Engineer: The target is a STAS/SEC14 domain-containing protein from a Poribacteria bacterium: MPTTQITTKFTIEQLLSALEQLSPQELMEFEEKFFEMKQQCITSLADEKVLQQQIAYRFPKRKKQRMRALLSKSNAGVITQAEKLELDGLIEEFEQKSLEKAEAMYLLSQRKQKIETIPDEGDGARS

The starting design is a 63-residue minibinder: MFDLTIDEIEELFAEAYLYAKQGSREGLLLLRFAEYIYDYILDGDEEDFIEDFENYAEYAENR

A model of the two together, with the target as the first chain:
Amino acid sequence: MPTTQITTKFTIEQLLSALEQLSPQELMEFEEKFFEMKQQCITSLADEKVLQQQIAYRFPKRKKQRMRALLSKSNAGVITQAEKLELDGLIEEFEQKSLEKAEAMYLLSQRKQKIETIPDEGDGARS
Amino acid sequence: MFDLTIDEIEELFAEAYLYAKQGSREGLLLLRFAEYIYDYILDGDEEDFIEDFENYAEYAENR
């Protein structure tokens, strides 16, 4: 009869009781593996906070207005060389930030997809 | 004008990233479009916003 395995939820006390049954050598091995897992979790949590900040970023309105003005000058054929360099720099900055935002949204959607493979009653959550 | 929800815009950003990651110039333009629409929805700007995007897209394709 396959109890398949893991019901995935243990209390901290249950985990500590299991760890007390390990030999000293097994406990050292557990410590190394647990440290690695904890570092991955901490890195993932920090990454999520950074990703959410990147998603919330909005290009400053003054820079967007300046880009708009410079694009209008370029379209009218009156942009100077210095202004063209300024425009290119603003566009590159804007596109880099937009790419970072889009990457953050993609990465968070991938994490949601992993989480949502775990069934729960809120399949839609609203009933 | 554009009748997109925030969720739909977030999907647009994620899709544009996949194309831009592959080196697609269309993906970069799609990112700019998504950002412009996001700002439009948040700020409520007028219709000249589309003209601003078209000026950008023409410049970016020729730069």
């Amino acid at each position: 009869m396959p109890t398949t395995q893991i019901t995935t939820k243990f209390t901290i006390e249950q985990l500590l009781s299991a760890l007390e049954q390990l030999s000293p050598q097994e406990l050292m091995e557990f410590e190394e593996k647990f440290f690695e897992m904890k570092q991955q979790c901490i890195t993932s949590l920090a990454d999520e906070k950074v990703l959410q900040q990147q998603i919330a970023y909005r290009f400053p309105k003054r820079k967007k207005q300046r880009m708009r003005a410079l694009l209008s000058k370029s379209n009218a054929g009156v942009i100077t060389q210095a202004e063209k360099l300024e425009l290119d720099g603003l566009i590159e900055e804007f596109e880099q930030k937009s790419l970072e935002k889009a990457e953050a949204m993609y990465l968070l959607s991938q994490r949601k997809q992993k989480i949502e493979t775990i069934p729960d009653e809120g399949d839609g959550a609203r009933s | 004008m554009f009748d997109l929800t925030i969720d739909e815009i977030e999907e647009l950003f994620a899709e544009a990233y996949l194309y831009a990651k592959q080196g697609s110039r269309e993906g970069l333009l799609l990112l700019r479009f998504a950002e412009y629409i996001y700002d439009y929805i948040l700020d409520g700007d007028e219709e000249d916003f589309i003209e601003d995007f078209e000026n950008y897209a023409e410049y970016a394709e020729n730069r």

How does it sit?

Analyst: All structures and outcomes here are model predictions, untested by experiment. The binder uses three helices. The first lays Phe13 and Tyr17 against the target's Leu99 to Tyr106 stretch. The second covers target Phe94 and pairs acidic side chains with target Arg58, Lys64 and Lys101. The third sets Tyr56 and Tyr59 around target Ile91.

Engineer: What does p.Arg32Lys/p.Tyr38Ala do to the binder?

Analyst: Arg32 rests on target Phe94, while Tyr38 grazes target Ile55 and Lys101. Computed binding goes down. The candidate has no reliable placement, so contacts cannot explain the loss, and neither change can be singled out.

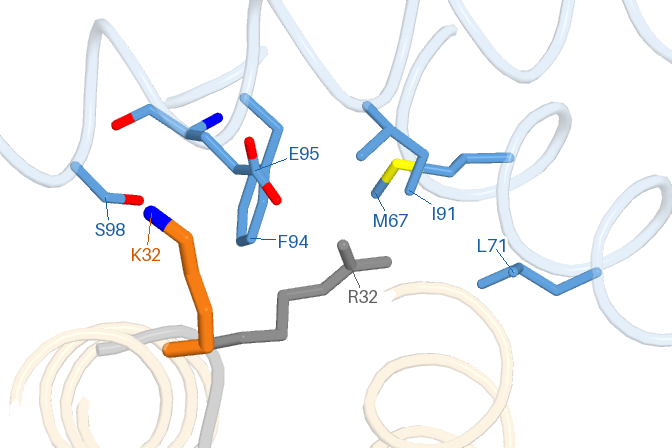
The p.Arg32Lys site near target Phe94 and Glu95, with the old side chain gray, the new one orange and target residues blue. Throughout, dashed lines are the polar contacts of just the one model drawn; a bond that most other predictions lack is treated as absent in the text.

Engineer: And p.Leu28Met?

Analyst: Leu28, in helix 2, has no stable target contact. Computed binding holds about level. Methionine reaches target Glu95 and Leu99, apparently to little benefit, and the starting design stays.

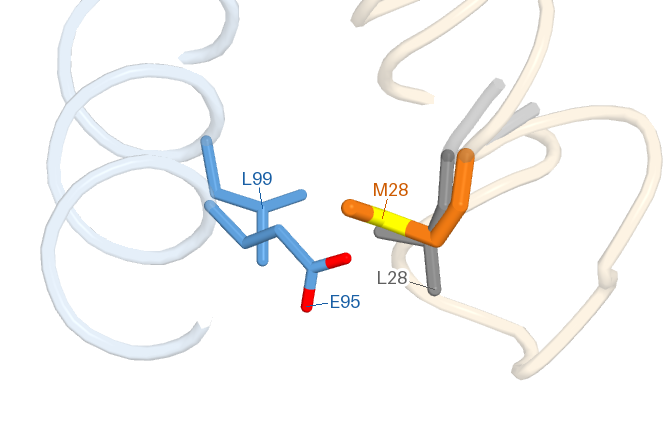
The p.Leu28Met site with target Glu95 and Leu99.

Engineer: What about p.Leu18Arg/p.Tyr59Leu?

Analyst: Leu18 touches target Tyr106. Tyr59 lies against target Leu71, Ser74, Leu87 and Ile91, and hydrogen-bonds to Lys84 and Asp88. Computed binding goes down, leaving the placement uncertain. Leucine cannot supply tyrosine's hydrogen bonds, a plausible cost, though the new charge at 18 may also matter.

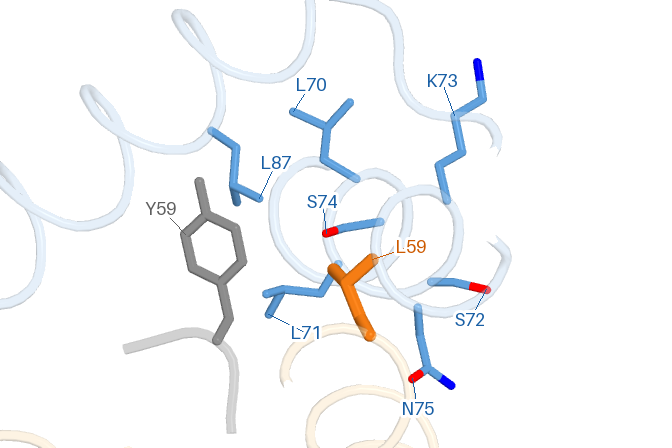
The p.Tyr59Leu change overlaid on the earlier pose, near target Leu71, Ser74 and Leu87.

Engineer: How does p.Tyr17Phe/p.Asp52Gln fare?

Analyst: Tyr17 contacts target Leu99, Ala102, Glu103 and Tyr106, with a hydrogen bond to Glu103. Asp52, in helix 3, salt-bridges target Arg68. There is little shift in computed binding, and neither change is kept. Phe17 loses the hydrogen bond and Leu99, while Gln52 touches Arg68 without the bridge. New contacts from binder Glu35 to target Ser98 and Lys101 may compensate.

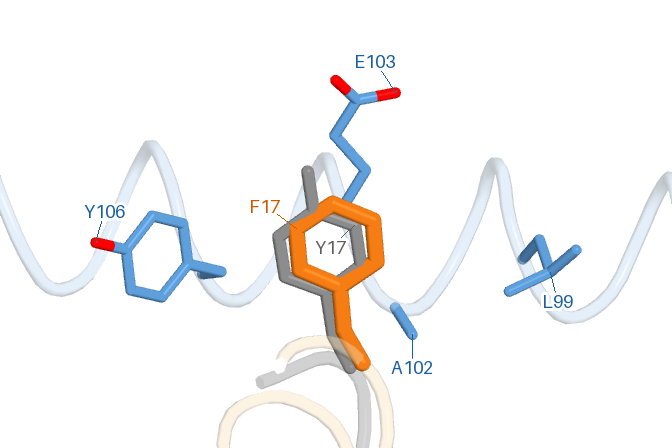
The p.Tyr17Phe site with target Ala102, Glu103 and Tyr106.

Engineer: And p.Glu15Ala/p.Phe49Asp?

Analyst: Neither Glu15 in helix 1 nor Phe49 in helix 3 steadily touches the target. Computed binding goes up, making this the best design so far. The replacements make no steady contact either, but binder Glu35 gains a hydrogen bond to target Ser98 and packing against Ser98 and Lys101. An acid at 49 may suit the nearby target Lys64 and Arg68, although the two changes cannot be separated.

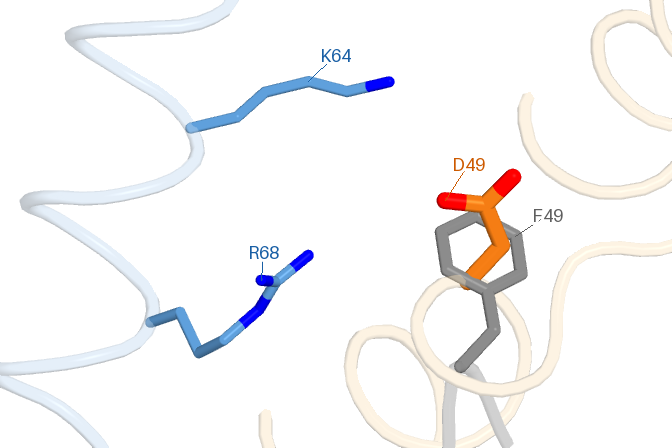
The p.Phe49Asp site with target Lys64 and Arg68.

Engineer: On that background, what does p.Phe13Met do?

Analyst: Phe13 lies against target Lys101, Ala102 and Met105. Computed binding goes down. Methionine loses Ala102, while binder Leu31 trades target Ser98 for Ala102. In these surroundings, the rigid ring may fit better than a flexible chain.

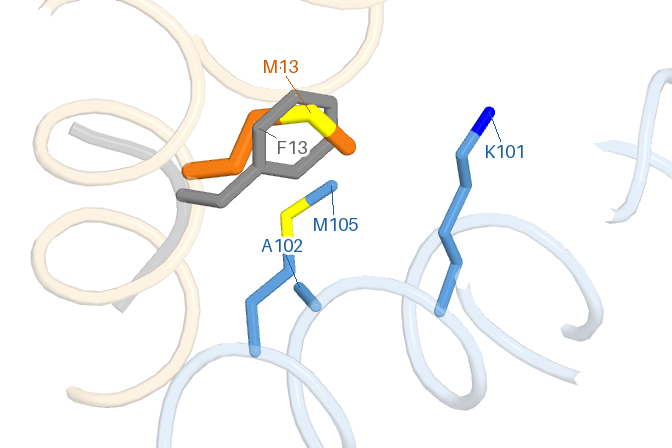
The p.Phe13Met site with target Lys101, Ala102 and Met105.

Engineer: What about p.Asp7Asn/p.Leu31Met?

Analyst: Asp7, in helix 1, has no lasting target contact, and Leu31, in helix 2, meets target Ser98 and Leu99. With this pair, computed binding goes down and no dependable pose emerges. Disturbed packing at 31 is possible, but the cause is unresolved.

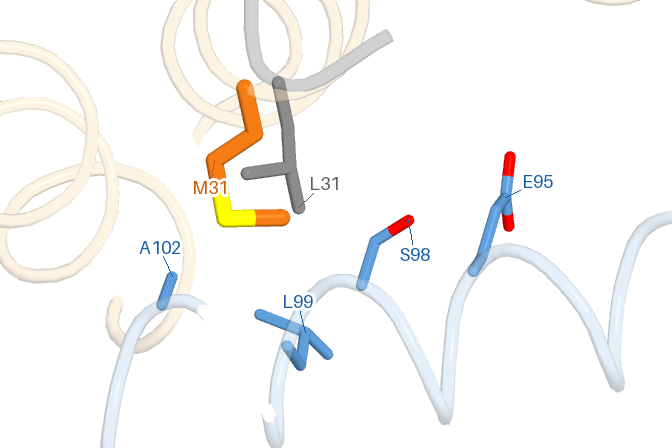
The p.Leu31Met site with target Ser98, Leu99 and Ala102.

Engineer: And p.Ile37Leu?

Analyst: Ile37 sits in helix 2 without a steady target partner. Computed binding goes up, and the change is carried forward. Leucine has no partner either, though binder Asn55 gains a hydrogen bond to target Asn75. Leucine generally suits helices better than isoleucine, so the benefit may come through the binder's fold.

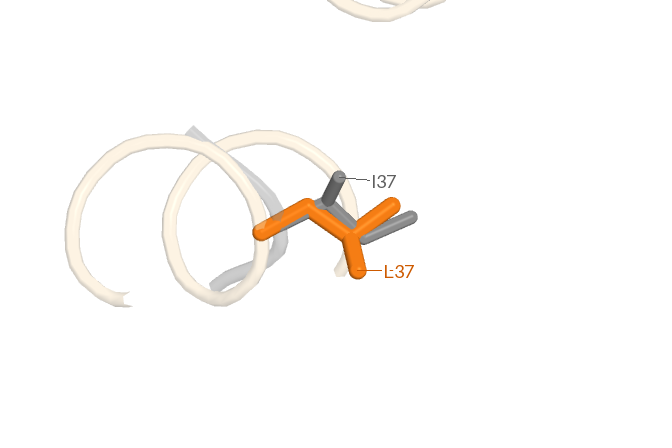
The p.Ile37Leu site, with no target residue close enough to draw.

Engineer: How about p.Glu10Asp/p.Phe13Met?

Analyst: Both helix 1 residues touch target Met105, and Phe13 also meets Lys101 and Ala102. Computed binding goes down for this candidate. The replacements keep the same partners, so contacts do not explain it.

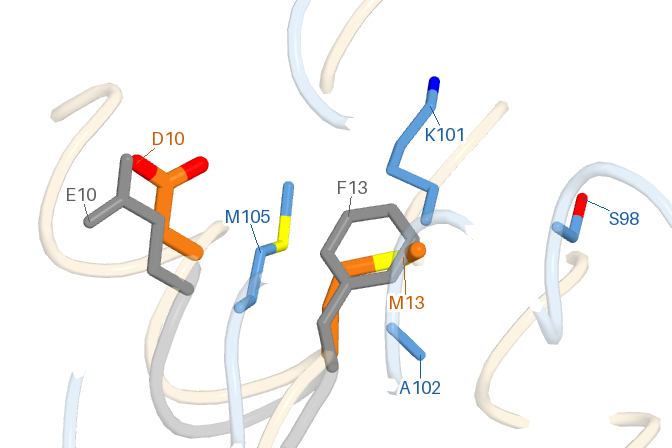
The p.Glu10Asp/p.Phe13Met sites with target Lys101, Ala102 and Met105.

Engineer: What does p.Arg32Ile do?

Analyst: Arg32 leans on target Phe94. Computed binding is essentially unchanged, so arginine stays. Isoleucine touches target Phe94 and Glu95, binder Tyr36 joins it on Phe94, and binder Leu31 reaches target Ala102. Binder Glu35 loses its packing against target Ser98, perhaps offsetting those gains.

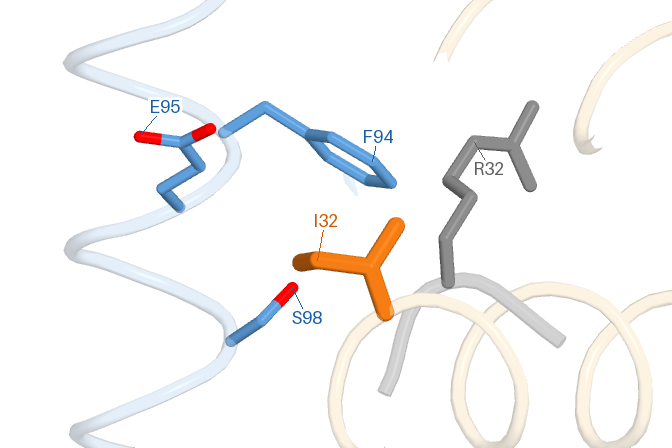
The p.Arg32Ile site with target Phe94, Glu95 and Ser98.

Engineer: And p.Phe13Met alone, now that Leu37 is present?

Analyst: Phe13 still covers target Lys101, Ala102 and Met105. Computed binding goes down sharply. Methionine touches all three too, so the contacts leave this large loss unexplained.

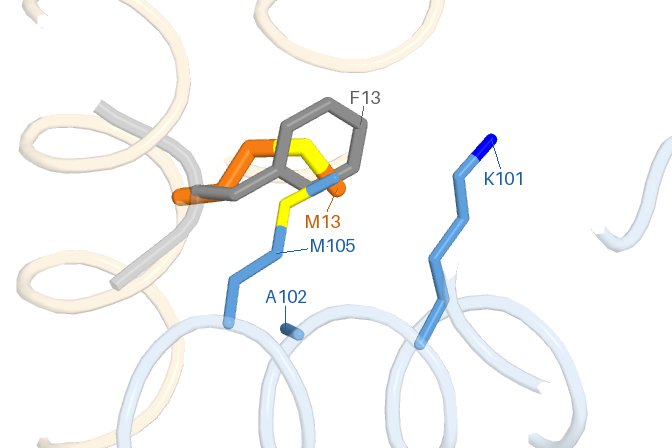
The p.Phe13Met site beside target Lys101, Ala102 and Met105.

Engineer: What about p.Phe13Met/p.Glu46Asn?

Analyst: Phe13 has those same partners, and Glu46, in a loop, has no steady one. Computed binding goes down. Met13 keeps the ring's partners and Asn46 gains none. Some packing appears elsewhere, but binder Tyr59 loses target Ser74 and its hydrogen bond to Lys84, which may contribute.

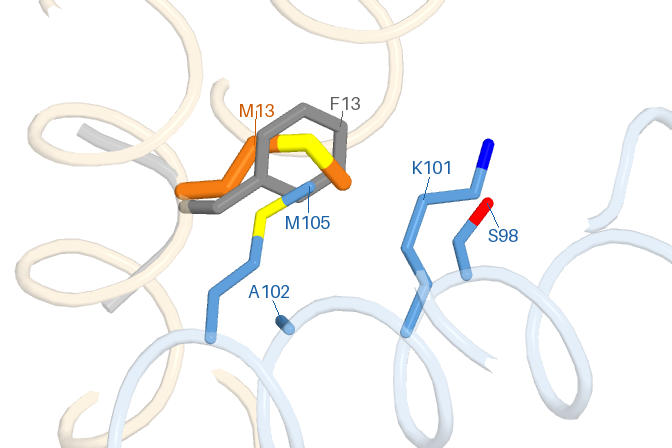
The p.Phe13Met site with target Ser98, Lys101, Ala102 and Met105.

Engineer: And p.Phe13Met/p.Arg32Ile?

Analyst: Phe13 meets target Lys101, Ala102 and Met105, and Arg32 meets target Phe94. Computed binding goes up, and both changes enter the best design so far. Met13 retains all three partners, and Ile32 adds target Glu95. Binder Leu31 gains target Ala102 and binder Tyr36 gains target Phe94, while binder Glu35 lets go of target Ser98.

Separately, on this same background, methionine is strongly unfavorable and isoleucine neutral. Together they may let the two helices settle differently against the target. Single changes do not necessarily predict their combination.

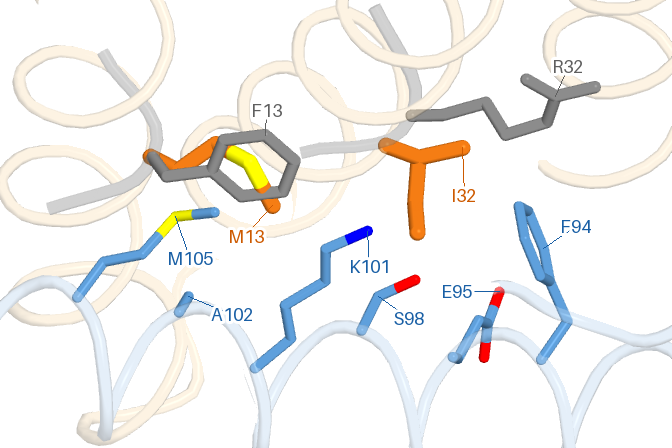
The p.Phe13Met/p.Arg32Ile sites with target Phe94, Glu95, Lys101 and Met105.

Engineer: How does p.Tyr38Arg/p.Ala60Val fare?

Analyst: Tyr38, in helix 2, now hydrogen-bonds to the backbone of target Ile55 and touches Lys101. Ala60, in helix 3, has no stable contact. Computed binding goes up, and both are kept. Arg38 preserves the backbone bond and reaches target Met105, despite lying near the like charge of Lys101. Val60 adds hydrophobic contact with target Ile91. Binder Glu35 regains its hydrogen bond to target Ser98, and binder Glu47 salt-bridges target Arg68. Either change, or both, could be responsible.

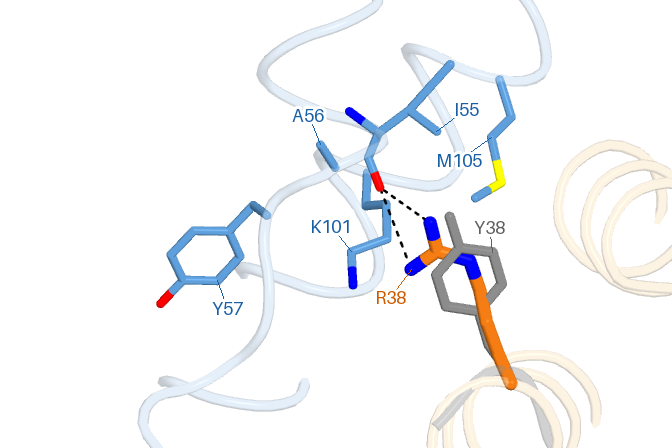
The p.Tyr38Arg site with target Ile55, Lys101 and Met105.

Engineer: What about p.Glu35Leu?

Analyst: Glu35, in helix 2, rests against target Phe94 and Lys101, hydrogen-bonds to Ser98 and salt-bridges Lys101. Computed binding goes down. Leucine touches Ser98 and Lys101 but makes neither polar bond, and binder Arg38 loses its bond to target Ile55. The acid probably also eases repulsion between binder Arg38 and target Lys101.

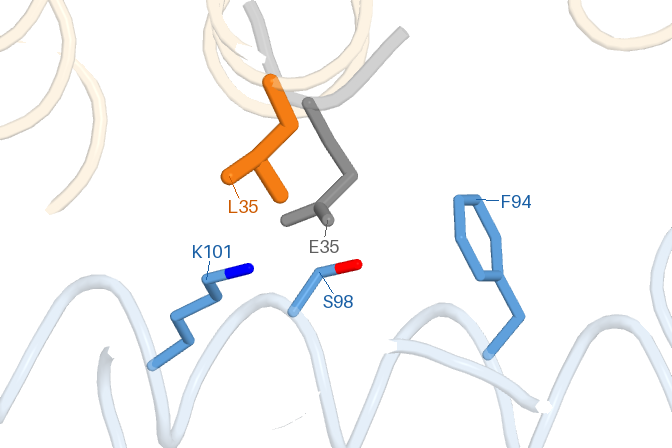
The p.Glu35Leu site with target Phe94, Ser98 and Lys101.

Engineer: And p.Glu35Leu/p.Leu42Met?

Analyst: Glu35 holds that same network, and Leu42, further along the helix, touches target Arg58. Here too, computed binding goes down. Leu35 contacts target Phe94 and Lys101, Met42 has no steady partner, and binder Arg38 again loses its backbone bond. The missing acid is the likely common cause.

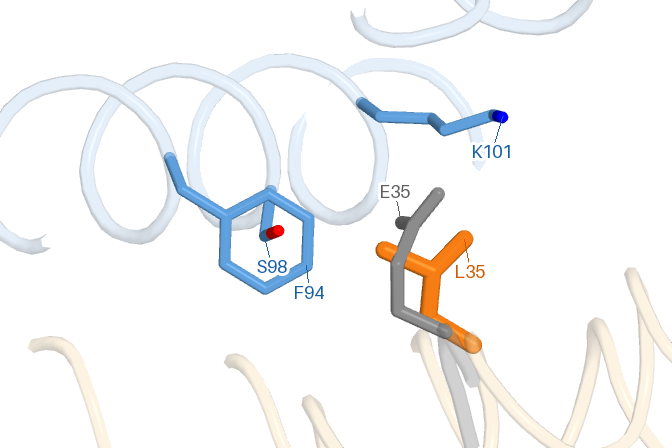
The p.Glu35Leu site beside target Phe94, Ser98 and Lys101.

Engineer: What does p.Tyr17Phe do alone?

Analyst: Tyr17 contacts target Ala102, Glu103 and Tyr106, and hydrogen-bonds to Glu103. Computed binding stays about the same, and tyrosine is retained. Phenylalanine keeps all three partners without the bond, suggesting that the hydroxyl adds little.

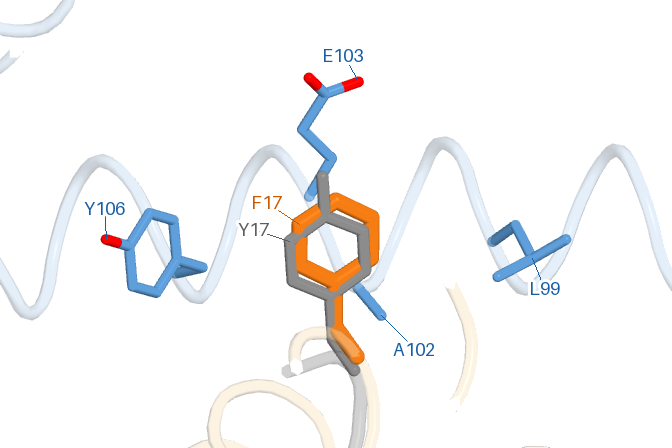
The p.Tyr17Phe site beside target Ala102, Glu103 and Tyr106.

Engineer: Which design is best overall?

Analyst: The one carrying p.Phe13Met/p.Glu15Ala/p.Arg32Ile/p.Ile37Leu/p.Tyr38Arg/p.Phe49Asp/p.Ala60Val. Its computed binding is far above the starting design's, and its interface is confidently predicted. Its sequence is: MFDLTIDEIEELMAAAYLYAKQGSREGLLLLIFAEYLRDYILDGDEEDDIEDFENYAEYVENR

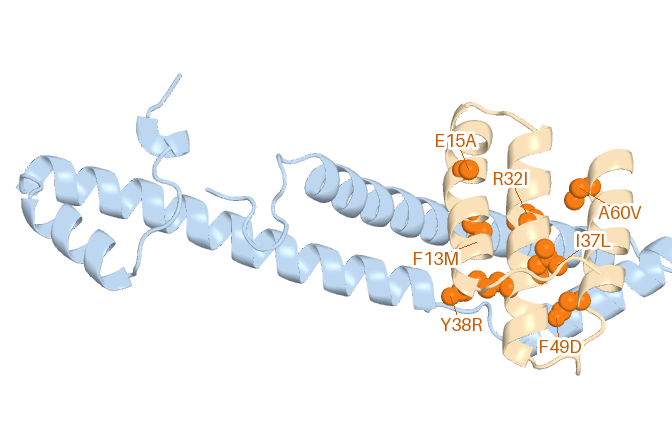
The whole final complex, target pale blue and binder pale orange, with side chains that differ from the start as orange spheres.

Engineer: What does this target want from a binder?

Analyst: The predictions favor nonpolar packing bordered by acids. Binder Met13, Leu31 and a ring at 17 cover the target's Leu99 to Tyr106 stretch. Binder Ile32 and Tyr36 cover target Phe94, while binder Tyr56, Tyr59 and Val60 surround target Ile91.

They also favor glutamate at binder 35, facing target Ser98 and Lys101, and a hydrogen-bond donor at 38 for the backbone of target Ile55. In the best design, binder acids at 39, 43, 47, 49 and 52 meet the target's basic patch of Arg58, Lys61, Lys64 and Arg68. Away from the interface, leucine is preferred to isoleucine at binder 37.

The predictions argue against replacing binder Glu35 with leucine, and against Met13 unless Ile32 accompanies it. Changes at binder 18, 31 and 59 deserve caution, though that evidence comes only from paired changes.